A minibinder against a Novosphingobium VapC family toxin

The target was a VapC family toxin from a type II toxin-antitoxin system of Novosphingobium: MAILIDSSVWIDHFRSPIDAIAGQILAGDVRMHRFVIGELALGSLPDRARFLRFLHALPSIPPSDHEALLAFIGEAALDNKGVGFVDAHLLKACADHGLMLWTHDRRLAEQAERLGLLHTA

The starting design was a helical minibinder of 69 residues: SAAARRRIRLMLEMYFLQFQMLKERGELTEEEEAYKERLKEVLDSIDEMSAEEVRANLAYFQRAMARRR

Modelled complex:
Amino acid sequence: MAILIDSSVWIDHFRSPIDAIAGQILAGDVRMHRFVIGELALGSLPDRARFLRFLHALPSIPPSDHEALLAFIGEAALDNKGVGFVDAHLLKACADHGLMLWTHDRRLAEQAERLGLLHTA
Amino acid sequence: SAAARRRIRLMLEMYFLQFQMLKERGELTEEEEAYKERLKEVLDSIDEMSAEEVRANLAYFQRAMARRR
């Protein structure tokens, strides 16, 4: 099952390595999203050019159309749940592309679980 | 295969970036610096390696990362 990894997991991985990510990369199961790259790029990146090349080399899911995202937010009852705009995009990407979301953010994980989209390591 | 080599390269690149992060935080030991330098050399030449050499390097660095704890 392919897995979309959010910024929180990537940050924790680079702070403390997570062996499960290495295994998933070798299996070809990791998917990236350009908005996750954007969130990571706002942080302090060592060897910035090399780090961004790595992120862009992962298989990527394109962002949803804006109006389709707004419809999804309503249909999935994501309003007032403590999830952000990027989070909603990641949830929709998982629903549309048959992916499971890996996140360490408690509020996002709660919504992913409710929607049947949560990766459980 | 080419797909497998690509995935191994990605994982090794990830390990290199992890060592870079540790270096920026002042947390990289001399032993880890040596691993990082060797990893850079492997990444620079990986397209010229045999499949057997690529797998041997993967196994080597997987063991090195496991001992990091």
């Amino acid at each position: 099952m392919a897995i979309l990894i959010d910024s929180s997991v990537w940050i924790d991985h680079f702070r403390s390595p997570i062996d499960a990510i290495a295994g998933q990369i070798l299996a070809g199961d990791v998917r990236m999203h350009r908005f996750v790259i954007g969130e990571l790029a706002l942080g302090s990146l060592p060897d910035r050019a090399r780090f961004l090349r790595f992120l862009h080399a992962l298989p990527s899911i394109p962002p949803s159309d804006h109006e389709a995202l707004l419809a999804f937010i309503g249909e999935a009852a994501l309003d007032n749940k403590g999830v952000g705009f990027v989070d909603a995009h990641l949830l929709k990407a998982c629903a549309d592309h048959g992916l499971m979301l890996w996140t360490h953010d408690r509020r996002l994980a709660e919504q992913a679980e409710r929607l049947g989209l949560l990766h459980t390591a | 295969s080419a797909a497998a080599r690509r995935r191994i390269r990605l994982m090794l690149e990830m390990y290199f970036l992890q060592f870079q992060m540790l270096k920026e935080r002042g947390e990289l030991t001399e032993e880890e610096e040596a691993y990082k330098e060797r990893l850079k050399e492997v990444l620079d030449s990986i397209d010229e390696m045999s499949a057997e050499e690529v797998r041997a390097n993967l196994a080597y660095f997987q063991r090195a990362m496991a001992r990091r704890r």

The site was largely helical. It included nonpolar target residues such as Phe14, Ala22, Ile25, Leu26, Phe51 and Phe54, alongside the polar His13, Asp19, Asp47 and Arg50. The binder laid its first helix across this surface. All structures and binding effects described here were computed, and none was measured. Each design was made from, and compared with, the best so far, called the working design.

1. Met14Leu raised the predicted affinity. Methionine, in the binder's first helix, had rested against target His13, Phe14, Ile21, Ala22, Ile25 and Phe54, and leucine kept all but Phe14. Binder Glu24 and Arg25 gained hydrogen bonds to the target backbone, while Gln18 lost one. The shorter side chain may have let the helix settle differently. This became the working design.

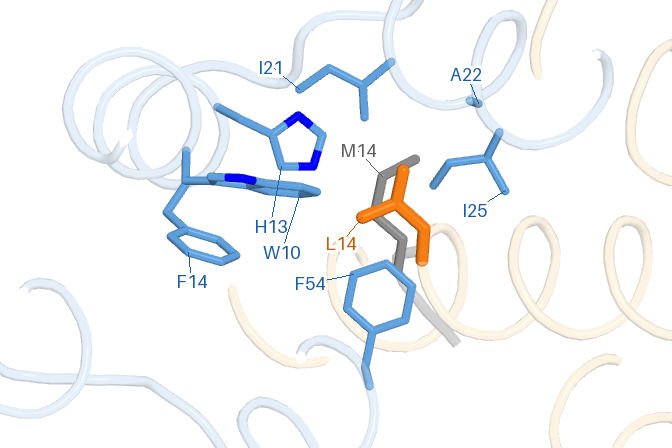
Met14Leu among target His13, Phe14, Ile25 and Phe54, with the old side chain gray, the new one orange and the target's residues blue. These views use one predicted model apiece and draw its polar contacts as dashes; the discussion ignores those that don't recur across predictions.

2. The Arg7Tyr variant's predicted affinity was about the same. Tyrosine lay against target Leu26 and Gly28 as arginine had, but lacked its hydrogen bond to the Leu26 backbone. That bond appeared to be dispensable. Arg7 stayed.

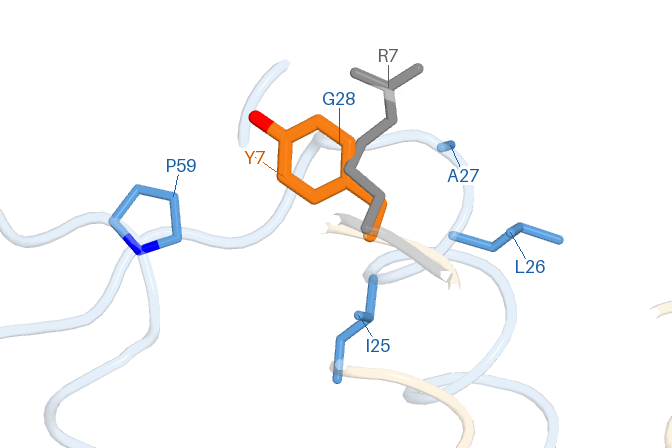
Arg7Tyr beside target Leu26, Ala27 and Gly28.

3. Gln18Glu with Met21Phe was a winner for predicted binding. Glutamate kept glutamine's contacts with target His13 and Pro17, added a hydrogen bond to His13 and reached Phe14. Phenylalanine retained methionine's contacts with target Phe14 and Pro46 and extended to Phe51, while binder Leu14 and Leu17 regained Phe14. A carboxylate can pair well with histidine, and a ring suits aromatic neighbors, so either mutation could have helped. Both were carried forward.

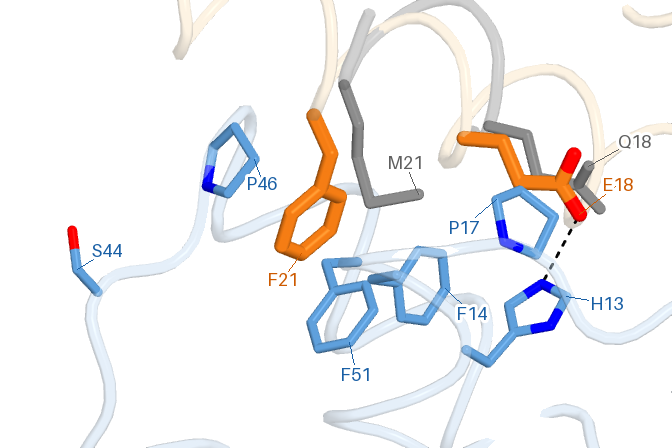
Gln18Glu and Met21Phe with target His13, Phe14, Pro17, Pro46 and Phe51.

4. Glu24Asp left the computed affinity essentially unchanged. Both acids touched target Pro46 near the end of the binder's first helix, so the extra length of glutamate seemed unimportant. Glu24 was retained.

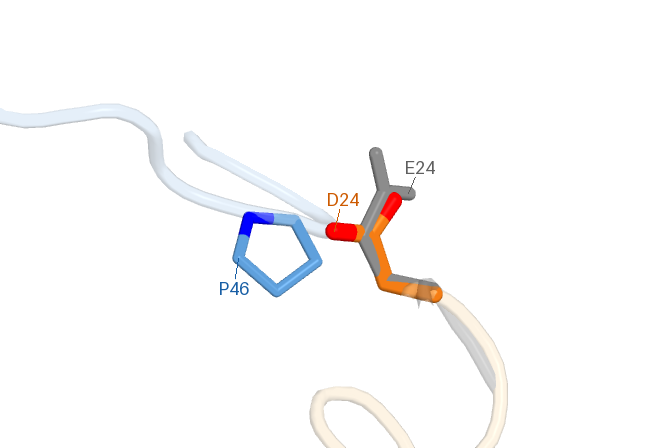
Glu24Asp next to target Pro46.

5. The Arg6Asp variant's expected affinity was maintained. Neither side chain made lasting contact with the target, which probably explained why reversing the charge mattered so little. The mutation was not adopted.

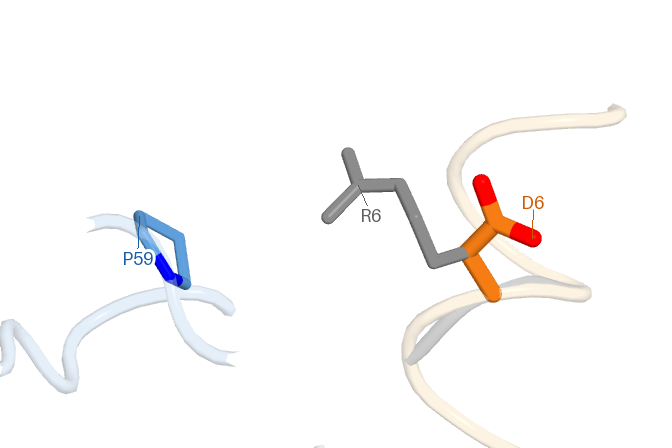
Arg6Asp with target Pro59.

6. Tyr15Leu with Leu17Tyr was a heavy loser for predicted binding. Position 15 lost its contact with target Ala22. Leu17 had nestled among target Phe14, Arg50, Phe51 and Phe54; tyrosine gave up Phe14 and formed a hydrogen bond to the Arg50 backbone. Binder Gln20 also lost its hydrogen bond to target Asp47. A larger, hydroxyl-bearing ring may have fitted this nonpolar hollow poorly, although the pairing left the cause uncertain. Both mutations were discarded.

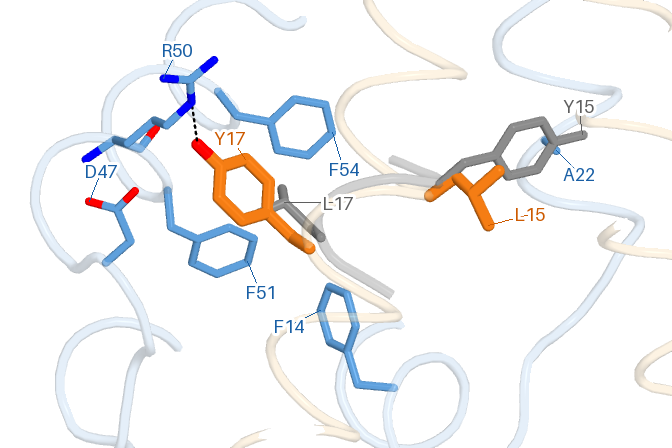
Tyr15Leu and Leu17Tyr with target Phe14, Ala22, Arg50, Phe51 and Phe54.

7. Ala4Glu with Ile46Met kept the modelled affinity about where it was. The positions lay in the binder's first and second helices, and neither engaged the target steadily before or after. The working design stood.

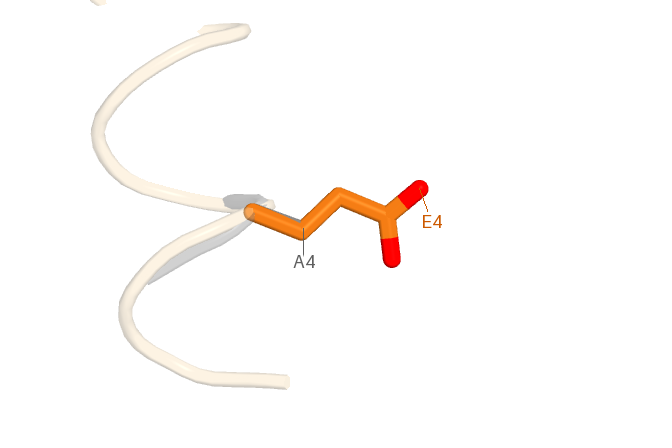
Ala4Glu, with no target residue close enough to be drawn.

8. The Arg25Phe variant's predicted affinity held level. Arginine had donated a hydrogen bond to the backbone of target Phe14, whereas phenylalanine found no stable partner. The bond probably contributed little, as is common where water competes for the same groups. Arg25 remained.

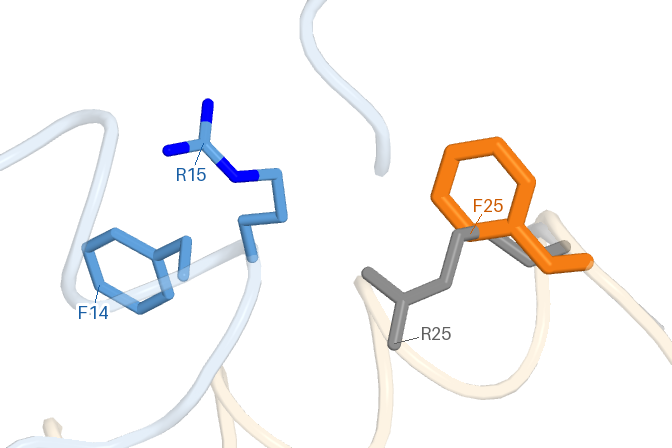
Arg25Phe near target Phe14 and Arg15.

9. Leu14Met, a return to the starting residue, was neutral for predicted binding. Methionine made all of leucine's contacts and also reached target Trp10. Leucine's earlier advantage was thus not seen with Glu18 and Phe21 present, suggesting that it depended on neighboring residues. Leu14 was kept.

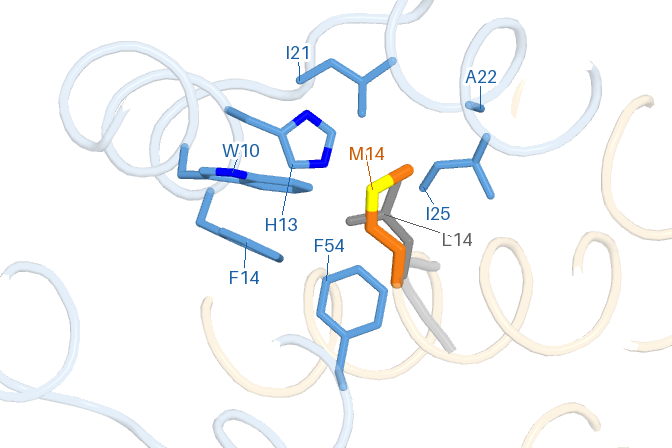
Leu14Met among target Trp10, His13, Phe14, Ile25 and Phe54.

10. Arg7Lys with Glu18Leu lowered the predicted affinity. Lysine stayed against target Leu26 and Gly28 but lost the backbone hydrogen bond. Leucine at 18 kept target Phe14 and Pro17 but lost His13 altogether, and binder Leu14 and Phe21 slipped from target Ile25 and Phe51, respectively. Because Arg7Tyr had shed the same backbone bond without evident cost, removing the polar partner of His13 was the likelier cause. Neither mutation was kept.

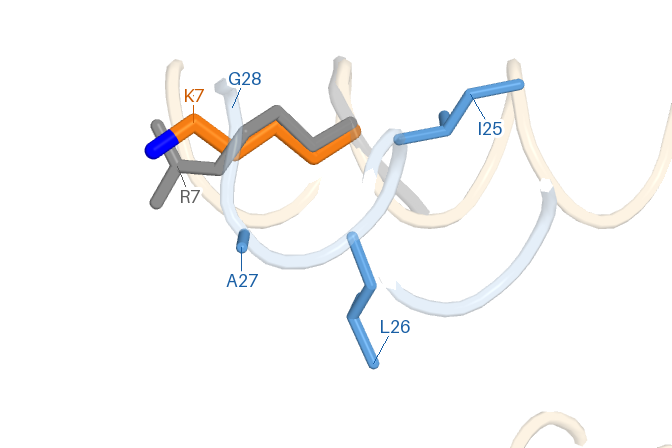
Arg7Lys beside target Leu26 and Gly28.

11. With Met11Val and Gln20Ser, the computed affinity increased. Valine kept methionine's contacts with target Ala22 and Leu26 and added Ile25, which binder Leu10 now reached as well. Serine preserved the hydrogen bond to target Asp47 with a shorter side chain. Meanwhile, binder Arg7 lost its backbone bond, and Leu14 drew away from target Ile21 and Ile25. Smaller residues may have seated the helix more snugly, but their effects were not separated. This became the working design.

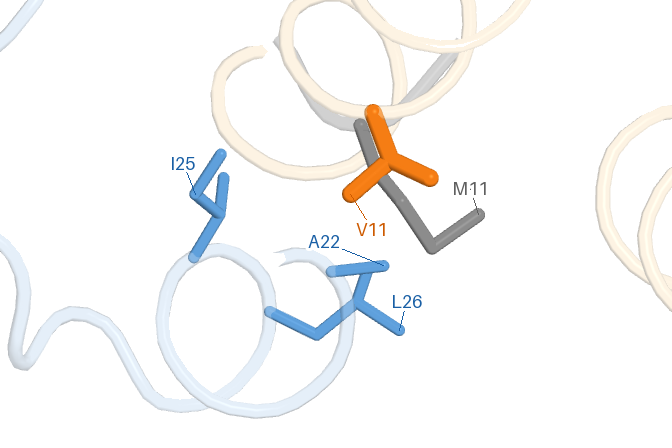
Met11Val against target Ala22, Ile25 and Leu26.

12. Leu14Ile with Leu58Met was neutral for modelled binding. Isoleucine exchanged target Ala22 for Trp10 while holding His13, Phe14 and Phe54, consistent with a pocket that accepted several aliphatic shapes. In the binder's third helix, methionine at 58 lost leucine's contact with target Leu26. The pair was set aside.

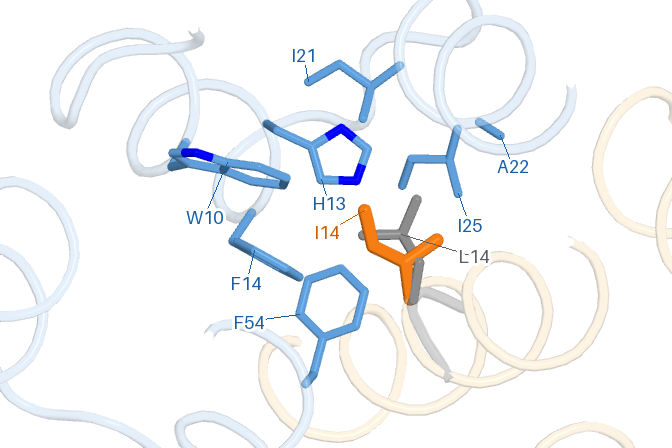
Leu14Ile among target Trp10, His13, Phe14, Ala22 and Phe54.

13. Ser20Asp left the expected affinity much as before. Aspartate lost the hydrogen bond to target Asp47 and placed a like charge near it, while gaining contact with Pro46. A penalty might have been anticipated, and the contacts did not clearly explain its absence. Ser20 stayed.

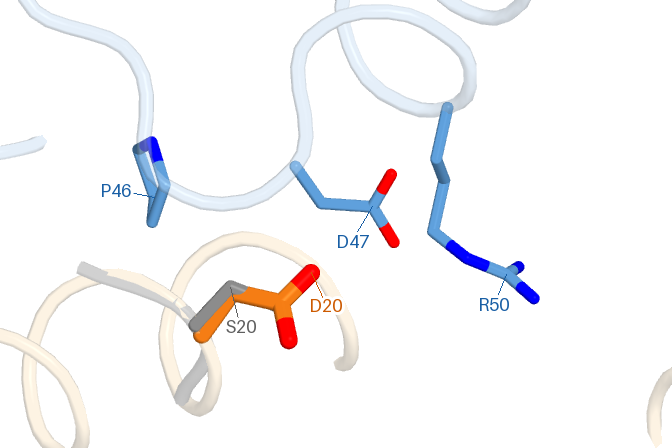
Ser20Asp near target Pro46, Asp47 and Arg50.

14. With Glu30Pro and Arg38Lys, the predicted affinity was maintained. Both positions belonged to the binder's second helix, and neither the old nor the new residues made persistent target contacts. The working design was unchanged.

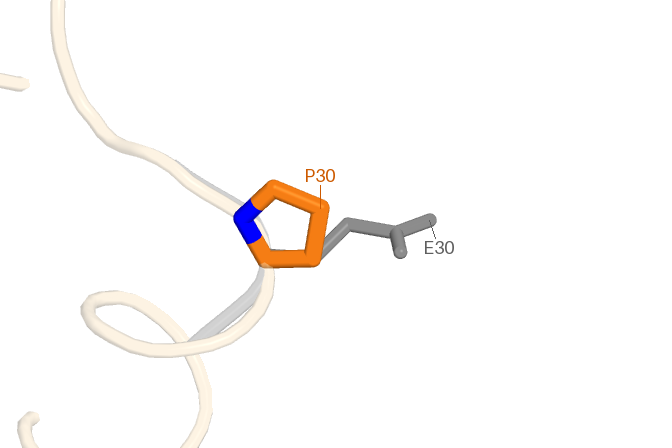
Glu30Pro, with no target residue near enough to be shown.

15. Glu24Ala with Arg69Met was neutral for computed binding. Alanine still touched target Pro46. Methionine, at the binder's C-terminus, stayed against target Asp19 but could not form arginine's salt bridge. An ion pair at a chain end, where mobility is often high, may have been worth little. Neither mutation was adopted.

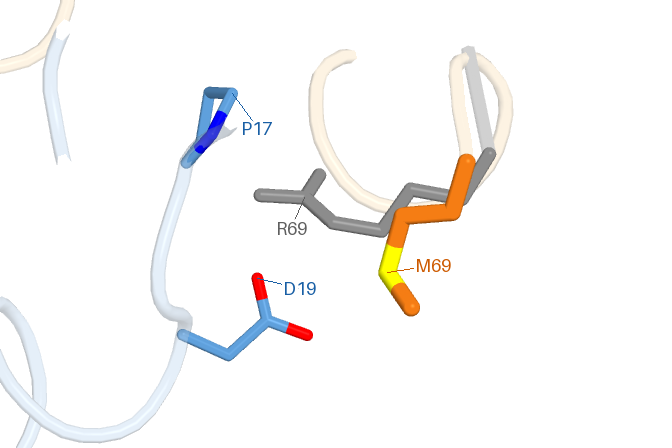
Arg69Met near target Pro17 and Asp19.

16. Leu10Tyr with Lys40Arg made little difference to the predicted affinity. Tyrosine kept target Ile25, Ala57 and Leu58, lost Phe54 and formed a hydrogen bond to the Ala57 backbone. Arginine at 40, in the second helix, brought positive charge close to target Arg50, where lysine had made no steady contact. Gains and losses may have cancelled, or all may have been small. The working design stood.

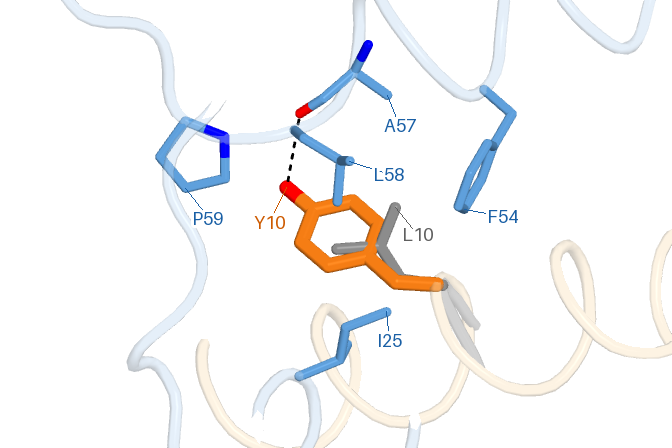
Leu10Tyr with target Ile25, Phe54, Ala57 and Leu58.

17. With Val11Trp and Tyr15Leu, the modelled affinity stayed about the same. Tryptophan touched target Ala22 and Leu26, but both it and binder Leu10 lacked contact with Ile25. Leucine at 15 again lost Ala22. Position 11 therefore seemed not to require a small residue, and the tolerance of Tyr15Leu pointed to Leu17Tyr as the probable source of the large loss in design 6. Neither mutation was retained.

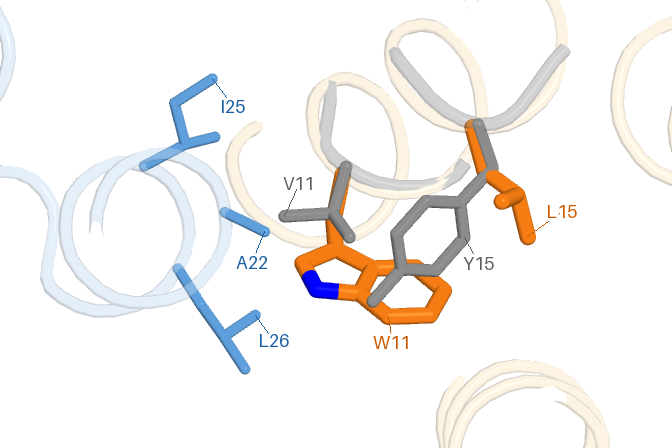
Val11Trp and Tyr15Leu with target Ala22, Ile25 and Leu26.

The best overall was design 11, which carried Met11Val, Met14Leu, Gln18Glu, Gln20Ser and Met21Phe. Its interface was modelled with confidence, and it was predicted to bind far better than the starting design: SAAARRRIRLVLELYFLEFSFLKERGELTEEEEAYKERLKEVLDSIDEMSAEEVRANLAYFQRAMARRR

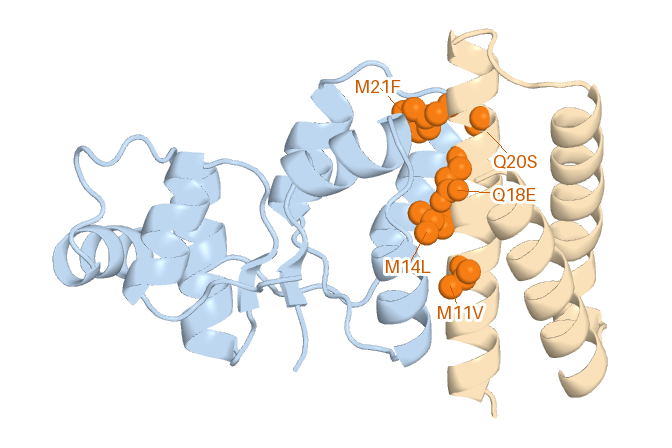
The final complex, with the target pale blue, the binder pale orange and the side chains that differ from the start as orange spheres.

The predictions favored a helix presenting a continuous nonpolar face through binder positions 10, 11, 14, 17 and 21. Leu10 and Val11 covered the patch around target Ile25, although larger aromatic residues were tolerated in paired mutations. Position 14 suited leucine, methionine or isoleucine. Leucine at 17 and phenylalanine at 21 were the favored residues against the aromatic cluster of target Phe14, Phe51 and Phe54.

Among polar contacts, the predictions most supported glutamate at 18 as a partner for target His13. Serine at 20 met target Asp47, though that bond was not essential, and the salt bridge from binder Glu13 to target Arg50 was never tested. The hydrogen bonds of binder Arg7 and Arg25 and the salt bridge of Arg69 appeared optional, and mutations away from the interface brought no predicted gain. The choices to avoid, each inferred from paired mutations, were tyrosine at 17 and a nonpolar residue such as leucine at 18.